# Nanobody mutations against an Aureimonas DUF465 domain-containing protein

Target, the Aureimonas DUF465 domain-containing protein: MGDQEQAALRLQASRLRQEHADFDAAINAMELLGCDRLQIQRMKKKKLAVKDRLQDVEDQIIPDISA

Starting nanobody binder, numbered sequentially along the chain: QVQLQESGGGLVQPGGSLRLSCTASESISSGILMGWYRQISGKERELVARIIIGPSYMDYSDSVKGRFTITRDNTKNTVYLQMNSLKRGDTAVYYCNAVRDIGGGIEEIWGQGTQVTVSS

Predicted starting complex, target first:
Amino acid sequence: MGDQEQAALRLQASRLRQEHADFDAAINAMELLGCDRLQIQRMKKKKLAVKDRLQDVEDQIIPDISA
Amino acid sequence: QVQLQESGGGLVQPGGSLRLSCTASESISSGILMGWYRQISGKERELVARIIIGPSYMDYSDSVKGRFTITRDNTKNTVYLQMNSLKRGDTAVYYCNAVRDIGGGIEEIWGQGTQVTVSS
Repeated sequence: MGDQEQAALRLQASRLRQEHADFDAAINAMELLGCDRLQIQRMKKKKLAVKDRLQDVEDQIIPDISA
Repeated sequence: QVQLQESGGGLVQPGGSLRLSCTASESISSGILMGWYRQISGKERELVARIIIGPSYMDYSDSVKGRFTITRDNTKNTVYLQMNSLKRGDTAVYYCNAVRDIGGGIEEIWGQGTQVTVSS
């Protein structure tokens, strides 16, 4: 497991966390505006898929417990 | 206050194409929803296409899937709607819309609309 591979995984995790936050903000806005329920449900499904990918990536990252 | 300006509407024959543009007066942050709605005469305004800025997730109404494409120009605060294979039923006023979080609520912004007419 190389240091370069670990850095790439951490970068990917950071990007996925941002995507998840972006979906969350969009879904909250749609709910407050009373947008179509099926559209909101599709976005919630995508948000869950991003979370699942994030967990898969995080499972491959070696924790830094010295911090 | 963010303002939206649409352009690109007009008259086109069935089967033709048009490209609508929507330019925001300010930079558009990640997590903002932008999109296009349309109002067919005598009907309520309906979603056409929407994009989440950042992940670039796109959603379309069933009536336009495969014919319309929403895209973003990262350098110009602009989203586009490419409309192909236009049908008479696509005749409407098309409105650009943006929704953002302003720290204590939601800001929803609408353009003034641009007419698209599909007719022989």

Every structure and binding outcome here is a computed prediction, not a measurement.

## Asparagine in place of Ser56

How would binding shift if the binder took on asparagine in place of Ser56 in CDR2? It would probably strengthen greatly, and this becomes the baseline. Neither residue steadily touches the target, so the effect may be indirect. In CDR1, Ile32 settles against target Ala25, Ala26 and Ala29, while Ser30 and Leu33 lose contacts.

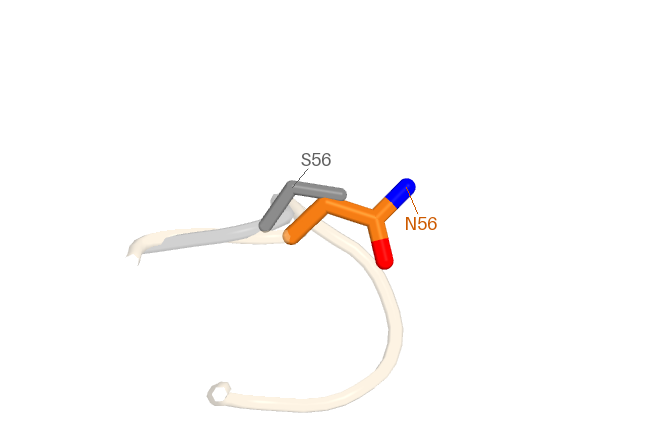
Asparagine in place of Ser56, with old side chains gray, new ones orange and target residues blue, though none is near enough to draw here. Here and below, any dashes link polar atoms that lie close in one sampled model; the discussion ignores those that don't recur across predictions.

## Histidine in place of Pro55

Does histidine in place of the binder's Pro55 strengthen or weaken the complex? It is predicted to weaken it sharply. Both residues rest against target Glu19, Asp22 and Phe23, so the contacts explain little. Proline's rigid ring may help shape CDR2.

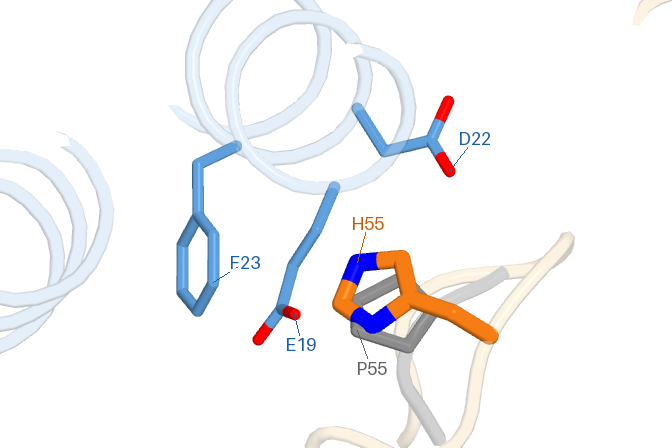
Histidine in place of Pro55, beside target Glu19, Asp22 and Phe23.

## Glycine in place of Leu33

Might a binder with glycine in place of its Leu33 bind more poorly? Yes, much poorer binding is expected, and no reliable pose emerges. Leucine only grazes target Ala26 and Met30, but glycine may leave a gap there and loosen CDR1.

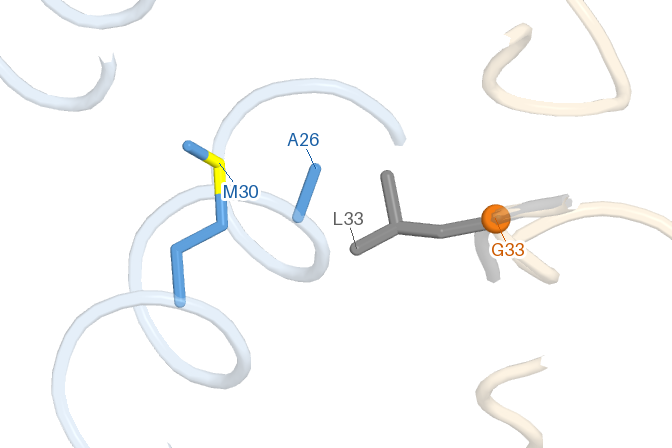
Glycine in place of Leu33, laid onto the earlier pose near target Ala26 and Met30.

## Proline in place of Tyr57

Does proline in place of the binder's Tyr57 affect binding? It seems to: predicted binding falls steeply, with no dependable pose. Tyrosine's ring lies against target Phe23, Met43 and Lys46. Proline probably cannot span that surface and may distort the backbone.

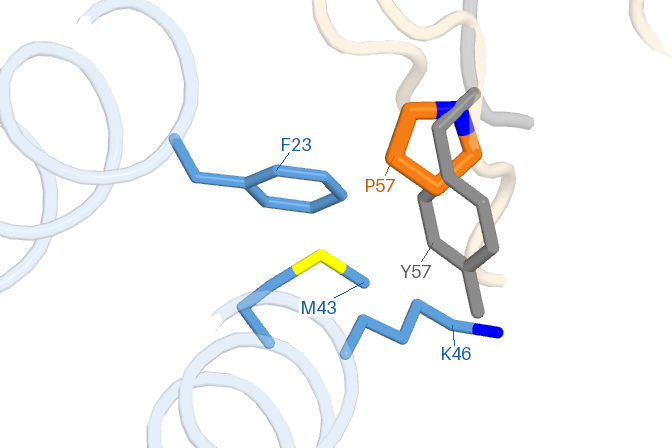
Proline in place of Tyr57, with target Phe23, Met43 and Lys46.

## Tryptophan in place of Glu108

Does tryptophan in place of Glu108 in CDR3 make the binder stick better? No, modelled binding is far worse, and the pose becomes uncertain. Glutamate leans on the target's Leu33, where a bulky double ring may not fit despite the nonpolar partner.

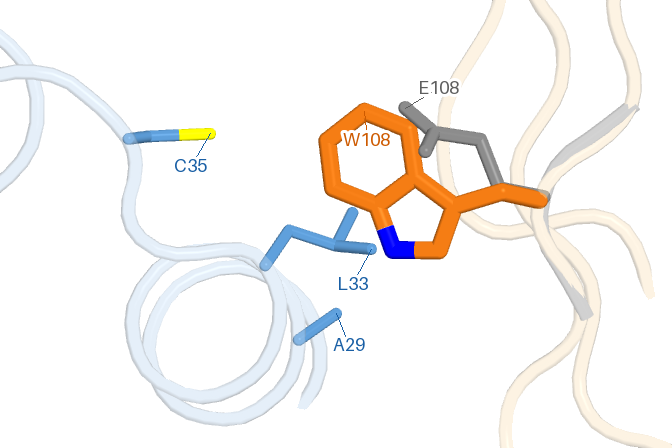
Tryptophan in place of Glu108, laid onto the earlier pose near target Ala29, Leu33 and Cys35.

## Glycine in place of Asp59

How would binding shift with glycine in place of the binder's Asp59? It would likely weaken. Aspartate forms a salt bridge with target Arg42 and touches Met43, while glycine does neither, which plausibly explains the decline. The binder's Arg50 also loses its hydrogen bond to target Gln39.

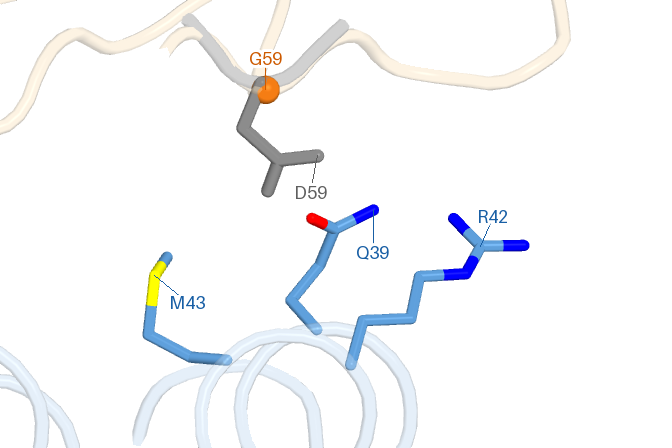
Glycine in place of Asp59, with target Gln39, Arg42 and Met43.

## Tyrosine in place of Ile32, glutamate in place of Gly54

Do tyrosine in place of Ile32 and glutamate in place of Gly54 strengthen or weaken the binder's hold? The pair is predicted to weaken it severely, leaving no trustworthy pose. Tyrosine could crowd target Ala25, Ala26 and Ala29, where isoleucine sits, and glutamate could repel target Asp22. This step cannot separate the two.

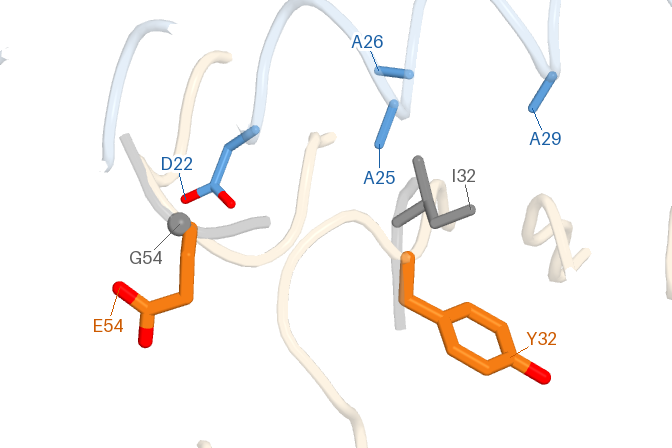
Tyrosine in place of Ile32 and glutamate in place of Gly54, with target Asp22, Ala25, Ala26 and Ala29.

## Proline in place of Gly54

Might a binder with proline in place of Gly54 bind more poorly? Yes, a large loss is expected, again without a settled pose. Glycine merely brushes target Asp22. Since uncharged proline also fares badly, this CDR2 position may need glycine's small size or backbone freedom.

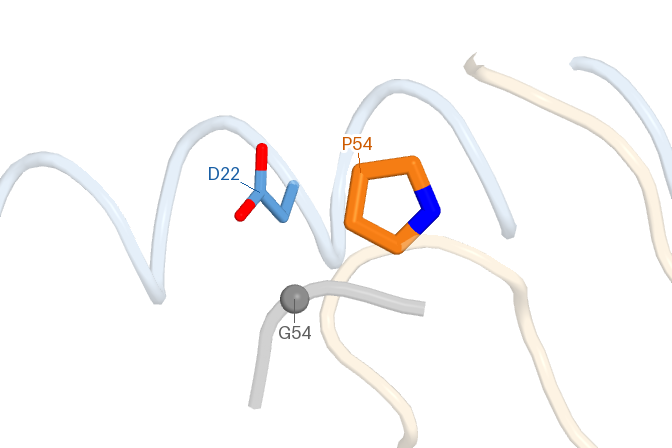
Proline in place of Gly54, near target Asp22.

## Isoleucine in place of Tyr57

Does isoleucine in place of the binder's Tyr57 affect binding? It appears to: computed binding is much weaker. Isoleucine keeps target Phe23 and Lys46 but misses Met43, suggesting that a shorter, branched side chain cannot cover what the ring does.

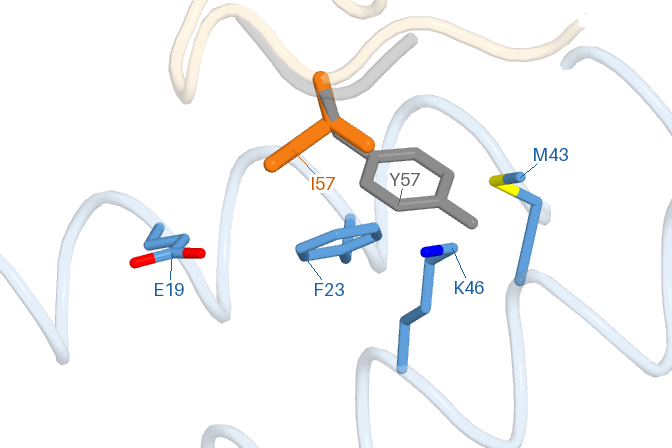
Isoleucine in place of Tyr57, with target Glu19, Phe23, Met43 and Lys46.

## Glutamate in place of Arg50, tyrosine in place of Ile106

Do glutamate in place of Arg50 and tyrosine in place of Ile106 make the binder stick better? No, predicted binding is far worse. Glutamate in CDR2 keeps the hydrogen bond to target Gln39, while tyrosine in CDR3 trades target Leu33 for Asn28. The binder's Ile32 also leaves the target's alanines. Poorer nonpolar packing may be the cause, but neither mutation can be singled out.

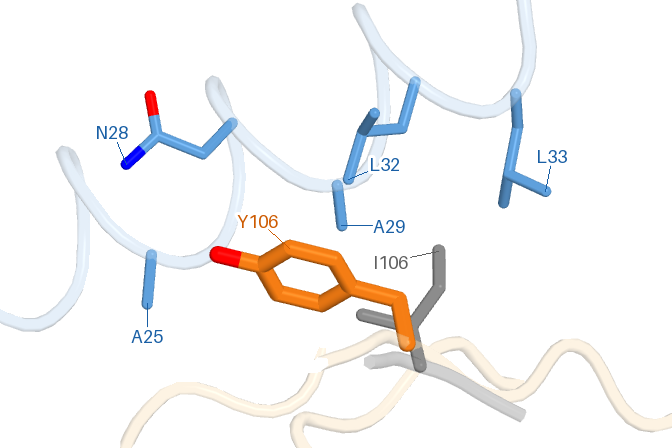
Tyrosine in place of Ile106, with target Asn28, Ala29, Leu32 and Leu33.

## Phenylalanine in place of Gly31, proline in place of Met58

How would binding shift if the binder took on phenylalanine in place of Gly31 and proline in place of Met58? It would probably strengthen, and both mutations join the baseline. Neither position steadily touches the target, before or after, and the small shifts nearby do not explain the gain. Either mutation might stiffen its loop.

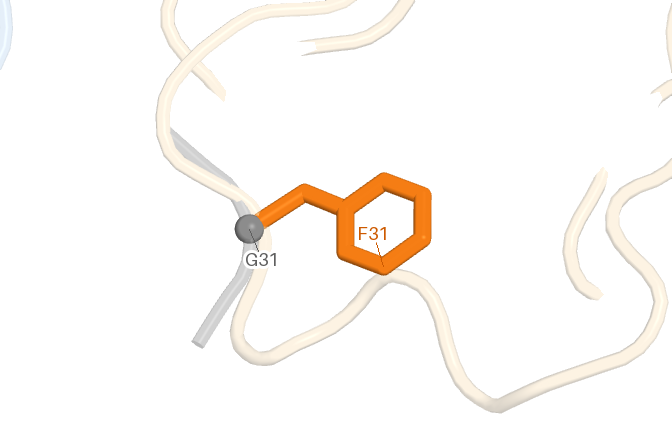
Phenylalanine in place of Gly31, with no target residue close enough to draw.

## Arginine in place of Tyr57

Does arginine in place of the binder's Tyr57 strengthen or weaken the complex? It weakens the modelled complex greatly. Arginine keeps target Phe23 and forms a salt bridge with Glu19, but gives up Met43 and Lys46. The binder's Pro58 and Asp59 gain polar links to target Lys46, yet these apparently cannot replace the ring's packing.

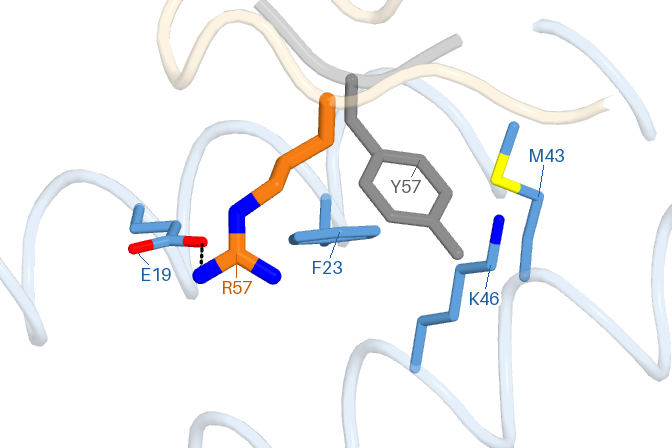
Arginine in place of Tyr57, with target Glu19, Phe23, Met43 and Lys46.

## Asparagine in place of Arg50

Might a binder with asparagine in place of Arg50 bind more poorly? No, predicted binding is similar, and the baseline keeps arginine. The shorter asparagine hardly reaches target Gln39, so arginine's hydrogen bond there seems dispensable.

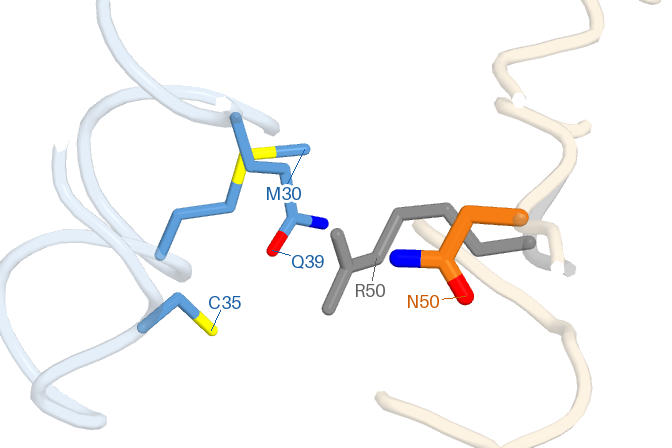
Asparagine in place of Arg50, with target Met30, Cys35 and Gln39.

## Isoleucine in place of Tyr57, with Phe31 and Pro58 present

Does isoleucine in place of the binder's Tyr57 affect binding on this newer baseline? It seems to: predicted binding weakens. Isoleucine touches target Glu19 and Phe23 but neither Met43 nor Lys46, again pointing to the value of tyrosine's reach.

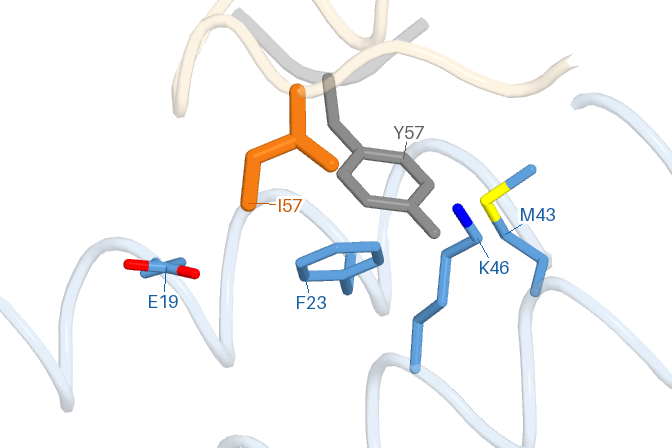
Isoleucine in place of Tyr57, beside target Glu19, Phe23, Met43 and Lys46.

## Aspartate in place of Ile32, histidine in place of Ile52

Do aspartate in place of Ile32 and histidine in place of Ile52 make the binder stick better? No, binding is expected to be much worse, and no convincing pose is found. Ile32 covers target Ala26 and Ala29, and Ile52 covers Phe23 and Ala26. Polar groups probably suit this nonpolar surface poorly, though either mutation could be responsible.

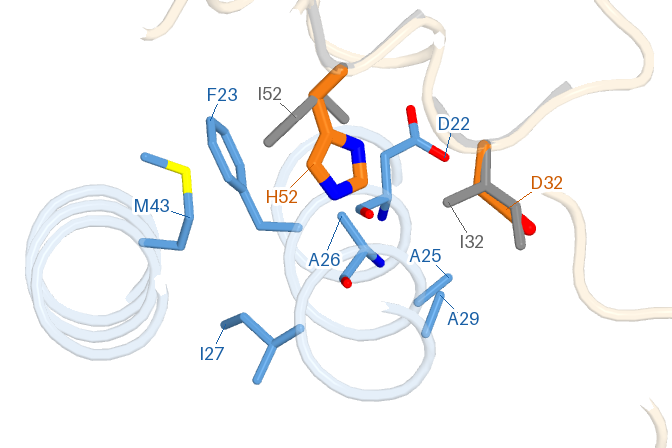
Aspartate in place of Ile32 and histidine in place of Ile52, laid onto the earlier pose near target Phe23, Ala26 and Ala29.

## Phenylalanine in place of Leu33

How would binding shift with phenylalanine in place of the binder's Leu33? It would probably strengthen, and the mutation is kept. Leucine rests only on target Ala26, whereas the ring also reaches Ala29 and Met30. Together with the glycine step, this suggests that the site rewards nonpolar bulk.

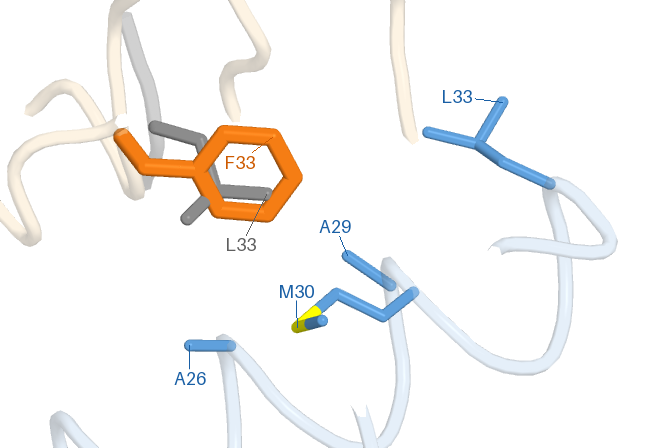
Phenylalanine in place of Leu33, with target Ala26, Ala29, Met30 and Leu33.

## What the target wants

The best design carries Phe31, Phe33, Asn56 and Pro58, and is predicted to bind far better than the start: QVQLQESGGGLVQPGGSLRLSCTASESISSFIFMGWYRQISGKERELVARIIIGPNYPDYSDSVKGRFTITRDNTKNTVYLQMNSLKRGDTAVYYCNAVRDIGGGIEEIWGQGTQVTVSS

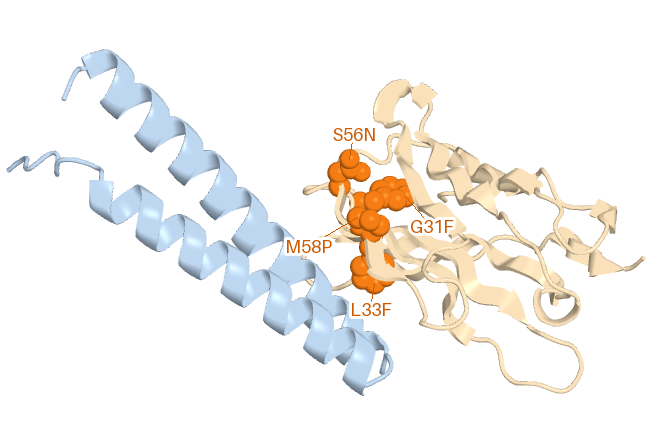
The final complex, with the target pale blue, the binder pale orange and the changed side chains as orange spheres.

The predictions favor nonpolar coverage of the target's helical surface. The binder's Ile32 and Phe33 cover target Ala25, Ala26, Ala29 and Met30, while Ile52 and Pro55 meet target Phe23. In CDR3, Val99, Ile106 and Glu108 gather around the target's Leu33. Binder position 57 does best with tyrosine, spanning target Phe23, Met43 and Lys46, and position 59 with an acid facing target Arg42. Position 50 tolerates asparagine.

Away from direct contact, the models favor the binder's Asn56 and the pairing of Phe31 with Pro58. They disfavor replacing its Gly54, Pro55 or Tyr57, stripping the side chain from 33 or 59, and putting tryptophan at 108. Polar or bulkier replacements for its isoleucines at 32, 52 and 106 also look risky, though these are tested only alongside a second mutation.